# Designing a minibinder against a tetratricopeptide repeat protein

The target is a tetratricopeptide repeat protein from *Bacteroides stercoris*.

Target sequence: MKWFILSFIGVLLWSCQGKTSSGTDGDEQVSVPDTVLAYKYKESGKKKSANGNQHGAIDDYTKAICFNPNYDTAYHNRGVVKAAIGDYNGAISDYNKAIEIIRKYVFRRTWI

Starting binder sequence: MEEREILKEIIYTLFKILIAKAEGNPEYARRVKREKERFERTVDSADVEYLERAARYLMRLLKGEGQ

The two are predicted to dock like this:
């Protein structure tokens, strides 16, 4: 049972579903409080990365993404930190998402 | 705009990763470096669509090498 004790439920359960009750669903617009929180976490992640705390930066960018799932800058920044620590597959995944969001903005302008 | 700047930064990071992974193949490393230099000379005139295609191409190269 020592692996159960070492695998604290709280440590492994952090995900987008751990964000506060102000979360967004489906195709809904992101609320103004959520975008403010997303920006704050993105800026916090930047400061942590600049201070050498790369895992803390990734966690903060992940929180920013949870509050704003269309935050191309947060995906990009998380990808940069993942690349810096050698997680190239994680970086490429985050870059793909950032590019997908950018393509939506460009596509939306040309059709609307 | 912001989309162009994000795409440019992604492309530069992808080149850095490609060069790092190519250290065991000097001919490929030199080719990647020359492609990066060519990109640097043309990036300011490139539109968003070109930058997006360039980023996707580099990511495809990395997936083929990283797998």

All structures and binding outcomes here are a computational model's predictions, not experimental observations.

## Candidate 1

Changing binder proline 26 to glutamate leaves the design about as likely to bind, by the model. The position lies in helix 2, and neither side chain makes steady contact with the target, which probably explains the indifference. The starting design remains the baseline, the best design so far.

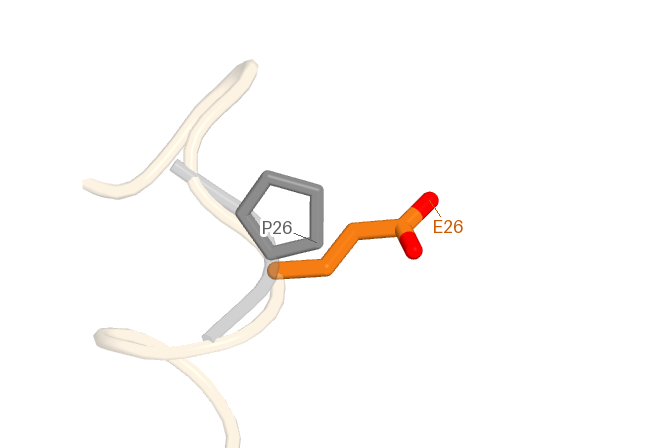
Proline 26 to glutamate, with the old side chain gray and the new one orange; target residues, blue in these close-ups, are too distant to appear. In every panel, a dashed line is a polar contact in that particular model; some don't hold up in repeat predictions, and the text doesn't count them.

## Candidate 2

With methionine 59 changed to valine, in helix 3, the model finds the binder much more likely to bind. Methionine reaches across target Ile92, Tyr95, Asn96 and Ile99, whereas valine rests only against Asn96. Binder Ile6 also gains contact with target Thr73. A compact side chain may let the helices settle better against the target, even though it touches less itself. This becomes the baseline.

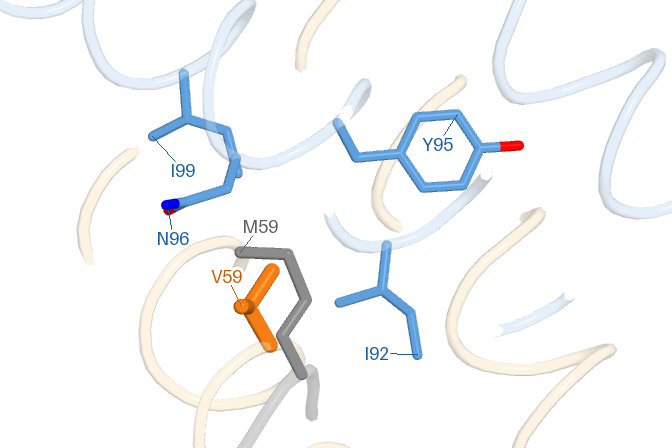
Methionine 59 to valine, with target Ile92, Tyr95, Asn96 and Ile99.

## Candidate 3

This candidate changes glutamate 9 to tyrosine, isoleucine 10 to leucine, alanine 20 to valine and glutamate 52 to methionine. By the model, it is far less likely to bind. No reliable bound arrangement emerges, so its contacts cannot be read. In the baseline, binder Ile10 sits against target His76, Tyr95 and Ile99, and binder Glu52 forms a salt bridge with target Arg103. Disturbing either could matter, but no change is isolated.

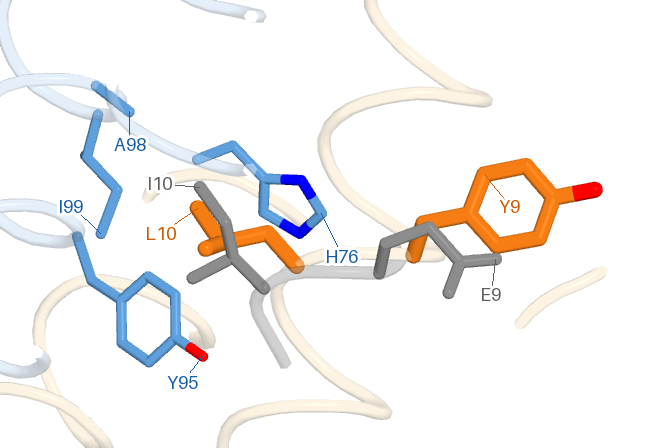
Isoleucine 10 to leucine and glutamate 9 to tyrosine, with target His76, Tyr95 and Ile99.

## Candidate 4

Isoleucine 6 to leucine, in helix 1, makes no real difference to the modelled likelihood of binding. Both side chains lie against target Asp72, Thr73, His76 and Ile102. This site appears to accept either branching pattern in a hydrophobic residue of this size. The baseline keeps isoleucine.

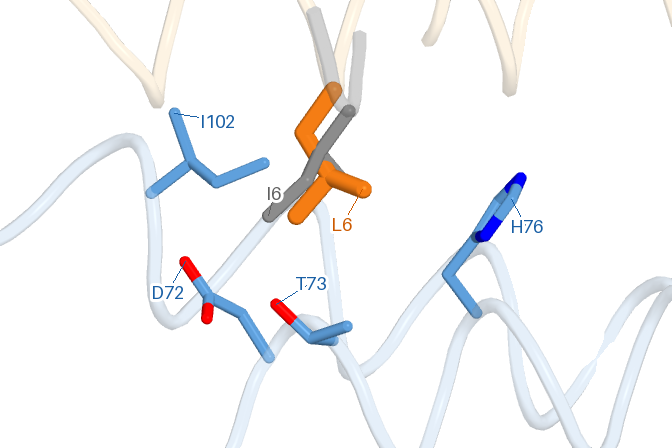
Isoleucine 6 to leucine, with target Asp72, Thr73, His76 and Ile102.

## Candidate 5

Valine 48 to serine, alanine 55 to methionine, arginine 56 to tyrosine and leucine 62 to phenylalanine together make binding much less likely, by the model. The binder can no longer be placed with confidence. In the baseline these helix 3 residues meet hydrophobic target side chains: position 48 touches Val106, positions 55 and 56 touch Ile99, and position 62 touches Ile92. Added bulk may crowd this face, though the cause is unresolved.

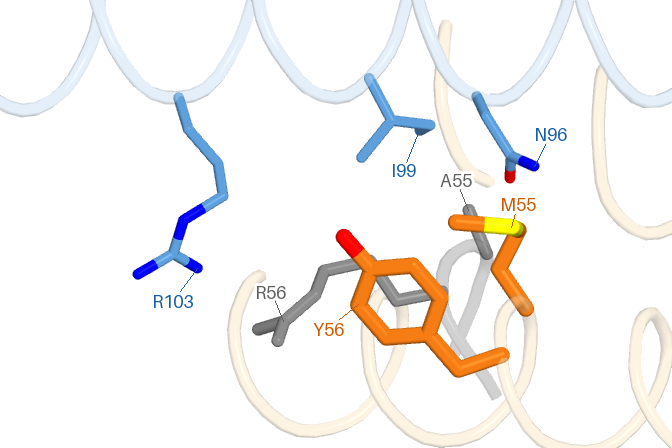
Arginine 56 to tyrosine and alanine 55 to methionine, with target Asn96, Ile99 and Arg103.

## Candidate 6

Here methionine 1 goes to valine, isoleucine 17 to methionine, glutamate 52 to glutamine and arginine 56 to glutamine. The model rates this binder far less likely to bind and gives it no dependable position. Binder Met1 has no steady target contact to lose. The other changes put a more flexible side chain where isoleucine meets target Tyr88 and remove both an attractive and a repulsive charge near target Arg103. Their effects cannot be separated.

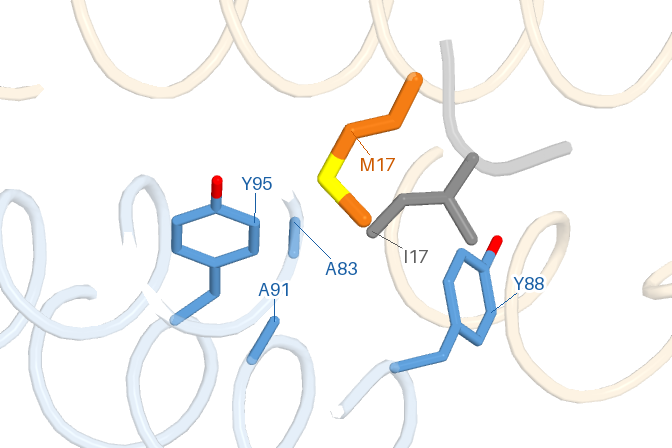
Isoleucine 17 to methionine, with target Ala83, Tyr88, Ala91 and Tyr95.

## Candidate 7

Changing isoleucine 6 to arginine, leucine 14 to tyrosine, isoleucine 17 to methionine and arginine 56 to aspartate leaves the design much less likely to bind, by the model. How it would dock is uncertain. In the baseline, binder Ile6, Leu14 and Ile17 form a hydrophobic stripe along helix 1, meeting target Ile102, Tyr95 and Tyr88 respectively. Introducing charge and bulk there plausibly spoils the fit.

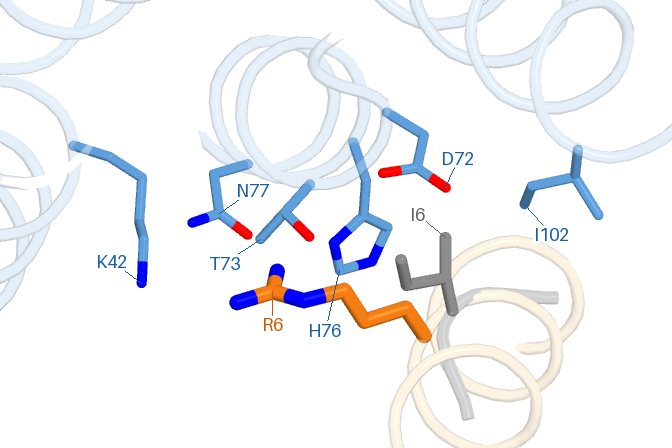
Isoleucine 6 to arginine, laid onto the earlier design's pose, with target Asp72, Thr73, His76 and Ile102.

## Candidate 8

Threonine 13 to glycine makes the binder more likely to bind, by the model. Threonine presses against target Tyr95, while glycine only grazes it, and binder Ala20 now rests on target Tyr88. Glycine usually destabilizes a helix, but removing the side chain here may let helix 1 lie closer to these aromatic rings. The change joins Val59 in the baseline.

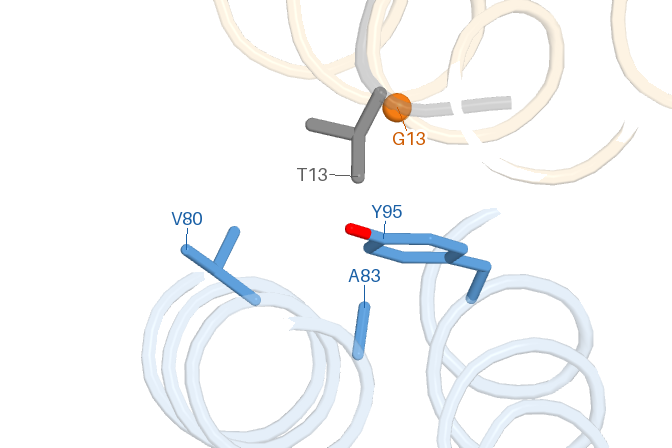
Threonine 13 to glycine, with target Val80, Ala83 and Tyr95.

## Candidate 9

The next changes are glutamate 9 to glutamine, isoleucine 17 to threonine, alanine 20 to phenylalanine and glutamate 52 to alanine. Binding becomes far less likely in the model.

Binder Thr17 still touches target Ala83 and hydrogen-bonds to Tyr95, but gives up isoleucine's contacts with Tyr88 and Ile92. Binder Gln9 makes a backbone hydrogen bond with target His76, and binder Phe20 stays on target Tyr88. Position 52 loses its salt bridge, and binder Ile10 trades target Tyr95 for Ala98. The new hydrogen bonds do not rescue the design, perhaps because hydrophobic contact matters more here.

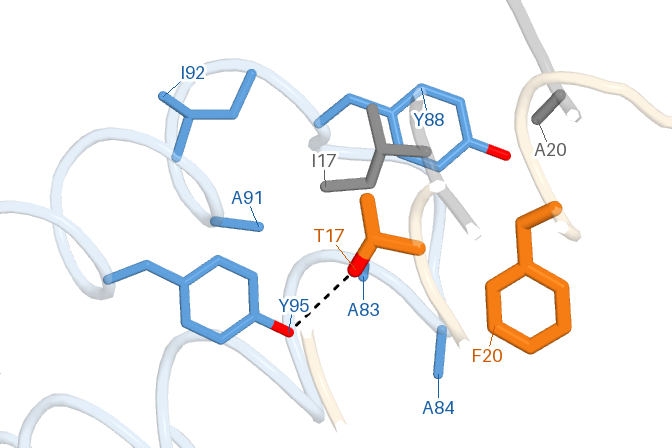
Isoleucine 17 to threonine and alanine 20 to phenylalanine, with target Ala83, Tyr88, Ile92 and Tyr95.

## Candidate 10

With isoleucine 6 to tyrosine, leucine 7 to isoleucine, glutamate 49 to asparagine and arginine 56 to asparagine, the model judges binding much less likely. Binder Tyr6 keeps target Thr73 and His76 but loses Ile102, which binder Ile7 still touches. The shorter asparagines hardly reach the target's Val106 and Ile99, respectively. Thinner contact along both helices may account for the drop.

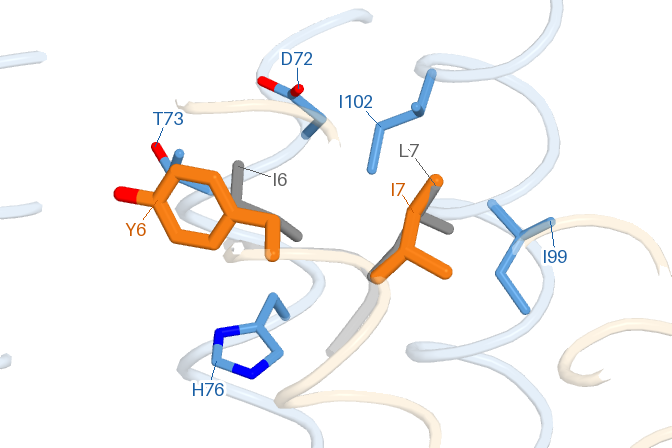
Isoleucine 6 to tyrosine and leucine 7 to isoleucine, with target Thr73, His76 and Ile102.

## Candidate 11

Arginine 56 to glutamine, now alone, leaves the predicted chance of binding essentially unchanged. Glutamine keeps the contact with target Ile99 and removes a positive charge near target Arg103. That repulsion apparently costs little, and this change is unlikely to explain candidate 6 by itself. The baseline retains arginine.

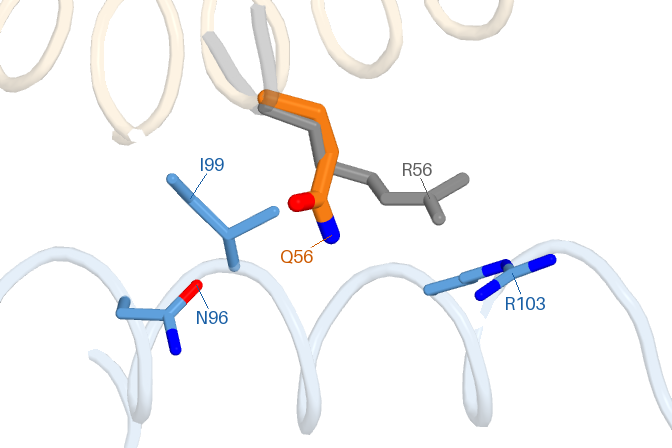
Arginine 56 to glutamine, with target Asn96, Ile99 and Arg103.

## Candidate 12

After changing leucine 18 to alanine, the binder is neither more nor less likely to bind, by the model. Although it neighbors binder Ile17 in helix 1, this position has no lasting target contact with either side chain. Adjacent residues in a helix point in different directions. The baseline stands.

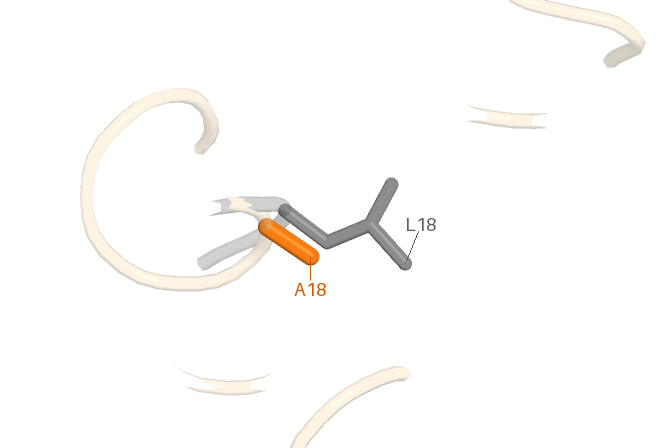
Leucine 18 to alanine, with no target residue near enough to draw.

## Candidate 13

Isoleucine 6 to alanine, glutamate 52 to aspartate, alanine 55 to serine and leucine 62 to glutamine yield a design that is less likely to bind, by the model. Binder Ala6 keeps target Ile102 but loses Thr73 and His76. Binder Asp52 preserves the salt bridge, while the polar Ser55 and Gln62 now lie on the target's hydrophobic Ile99 and Ile92. Lost contact and mismatched polarity could both contribute, despite new contacts from binder Glu3 and Leu7 to target Val106 and Ile99.

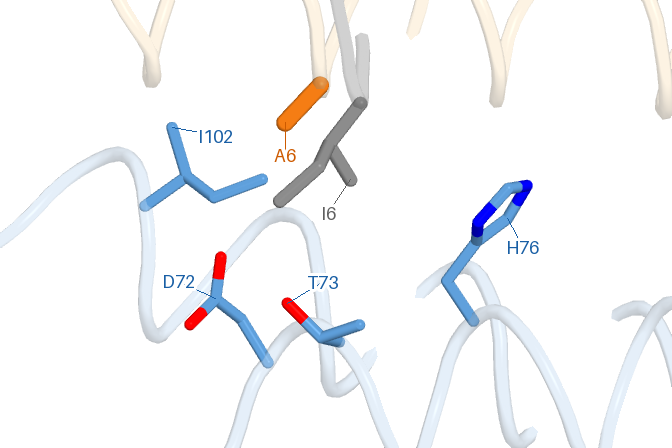
Isoleucine 6 to alanine, with target Asp72, Thr73, His76 and Ile102.

## Candidate 14

This candidate combines isoleucine 6 to leucine, glutamate 9 to tyrosine, lysine 21 to glutamine and lysine 63 to arginine. The model finds it more likely to bind.

Binder Leu6 adds target Asp72 to the contacts isoleucine makes in this baseline, and binder Tyr9 offers an aromatic ring to target His76, where glutamate lay. Binder Gln21 touches target Tyr88 more lightly than lysine does, and binder Arg63 only brushes target Ile92, Ser93 and Asn96. Tyrosine is a plausible contributor, but it also appears in candidate 3, and leucine alone was neutral earlier. The credit belongs to the set, which is carried forward whole.

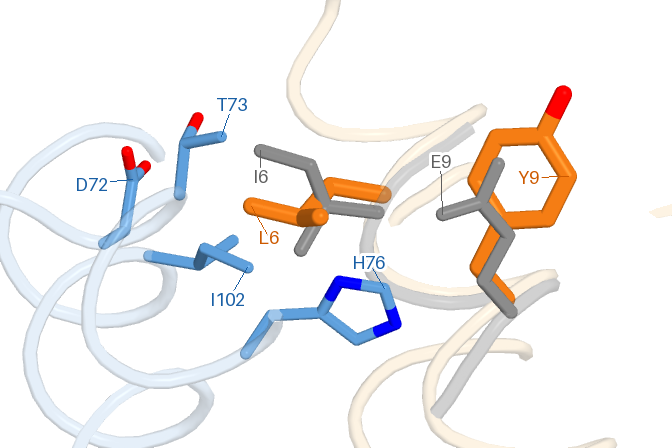
Isoleucine 6 to leucine and glutamate 9 to tyrosine, with target Asp72, Thr73, His76 and Ile102.

## Candidate 15

Glutamate 3 to aspartate has little effect on how likely the model considers binding. The shorter side chain keeps target Ile102, loses Tyr105 and Val106, and sits near the like charge of Asp72. These contacts look poorer, so they do not explain the even result. Glutamate stays.

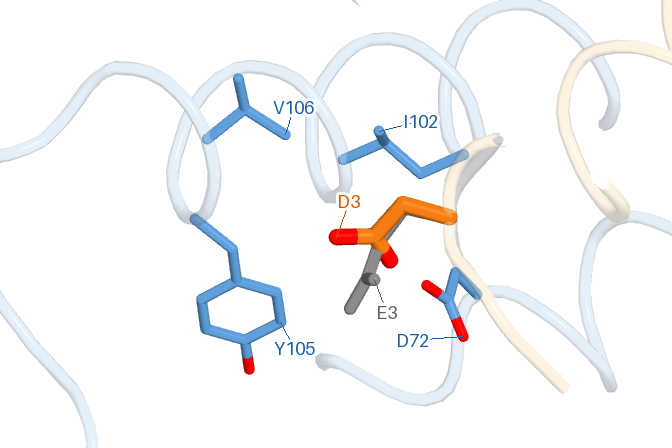
Glutamate 3 to aspartate, with target Asp72, Ile102, Tyr105 and Val106.

## Candidate 16

With glutamate 52 changed to phenylalanine, the design is about as likely to bind as the baseline, by the model. The salt bridge to target Arg103 disappears, but the ring still lies against Arg103 and Phe107 and also reaches Ile99. Hydrophobic contact may compensate, so losing this bridge need not explain the earlier declines. The baseline keeps glutamate.

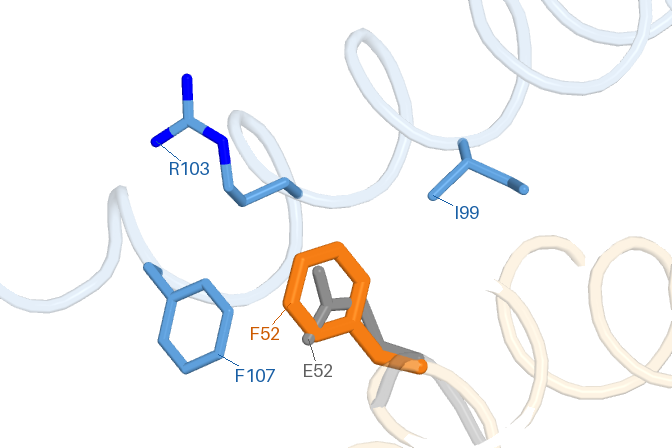
Glutamate 52 to phenylalanine, with target Ile99, Arg103 and Phe107.

## Candidate 17

Isoleucine 10 to threonine, isoleucine 17 to phenylalanine, valine 59 to lysine and arginine 63 to glycine make the binder far less likely to bind, by the model. No trustworthy complex is predicted. The changes add polarity beside target Tyr95 and Ile99, bulk among target Ala83, Tyr88 and Ile92, and a long charged chain beside target Asn96. Any of these could be responsible.

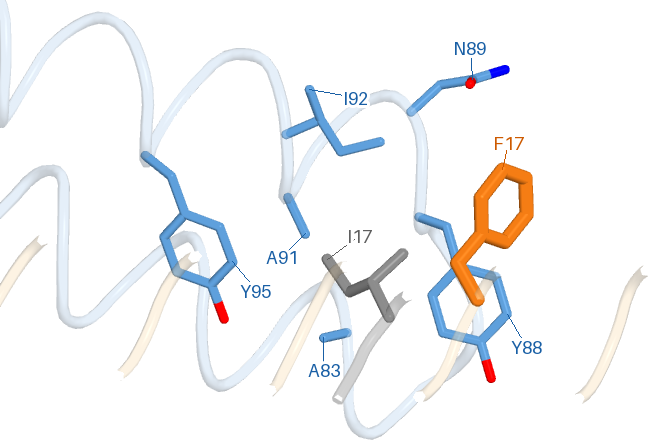
Isoleucine 17 to phenylalanine, with target Ala83, Tyr88, Ile92 and Tyr95.

## The resulting design

Candidate 14 is the best overall. By the model, it is much more likely to bind than the starting design, and its interface is confidently predicted. It carries Leu6, Tyr9, Gly13, Gln21, Val59 and Arg63.

Final binder sequence: MEERELLKYIIYGLFKILIAQAEGNPEYARRVKREKERFERTVDSADVEYLERAARYLVRLLRGEGQ

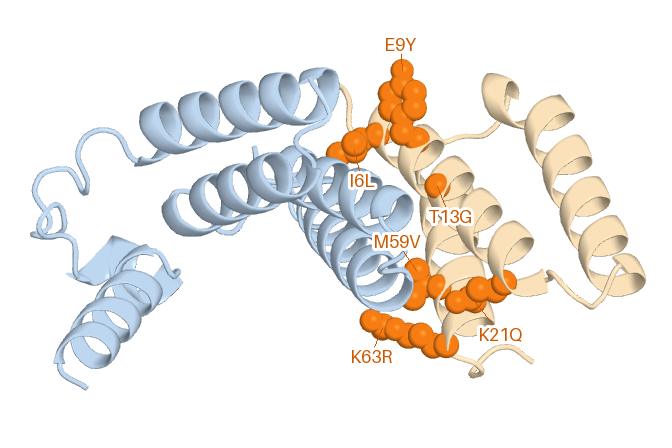
The final complex, with the target pale blue, the binder pale orange and side chains that differ from the start as orange spheres.

## What this target wants

The predictions favor a largely hydrophobic face built from helices 1 and 3. On helix 1, they favor leucine or isoleucine at position 6 against target His76 and Ile102, Ile10 against target Tyr95 and Ile99, Leu14 on target Tyr95, and Ile17 among target Ala83, Tyr88 and Ile92. Tyr9 beside target His76 is supported only as part of a set. On helix 3, binder Val48, Ala55 and Leu62 cover target Val106, Ile99 and Ile92.

The clearest single gains come from smaller side chains: glycine at binder position 13 and valine at 59. Charge near target Arg103 seems less important, since position 52 accepts glutamate or phenylalanine and position 56 arginine or glutamine.

The predictions discourage polar or bulkier replacements along the hydrophobic face, and every candidate that alters binder Ile10 or Ile17 fares much worse. These warnings come from combined changes, so they mark a sensitive surface without convicting any single residue.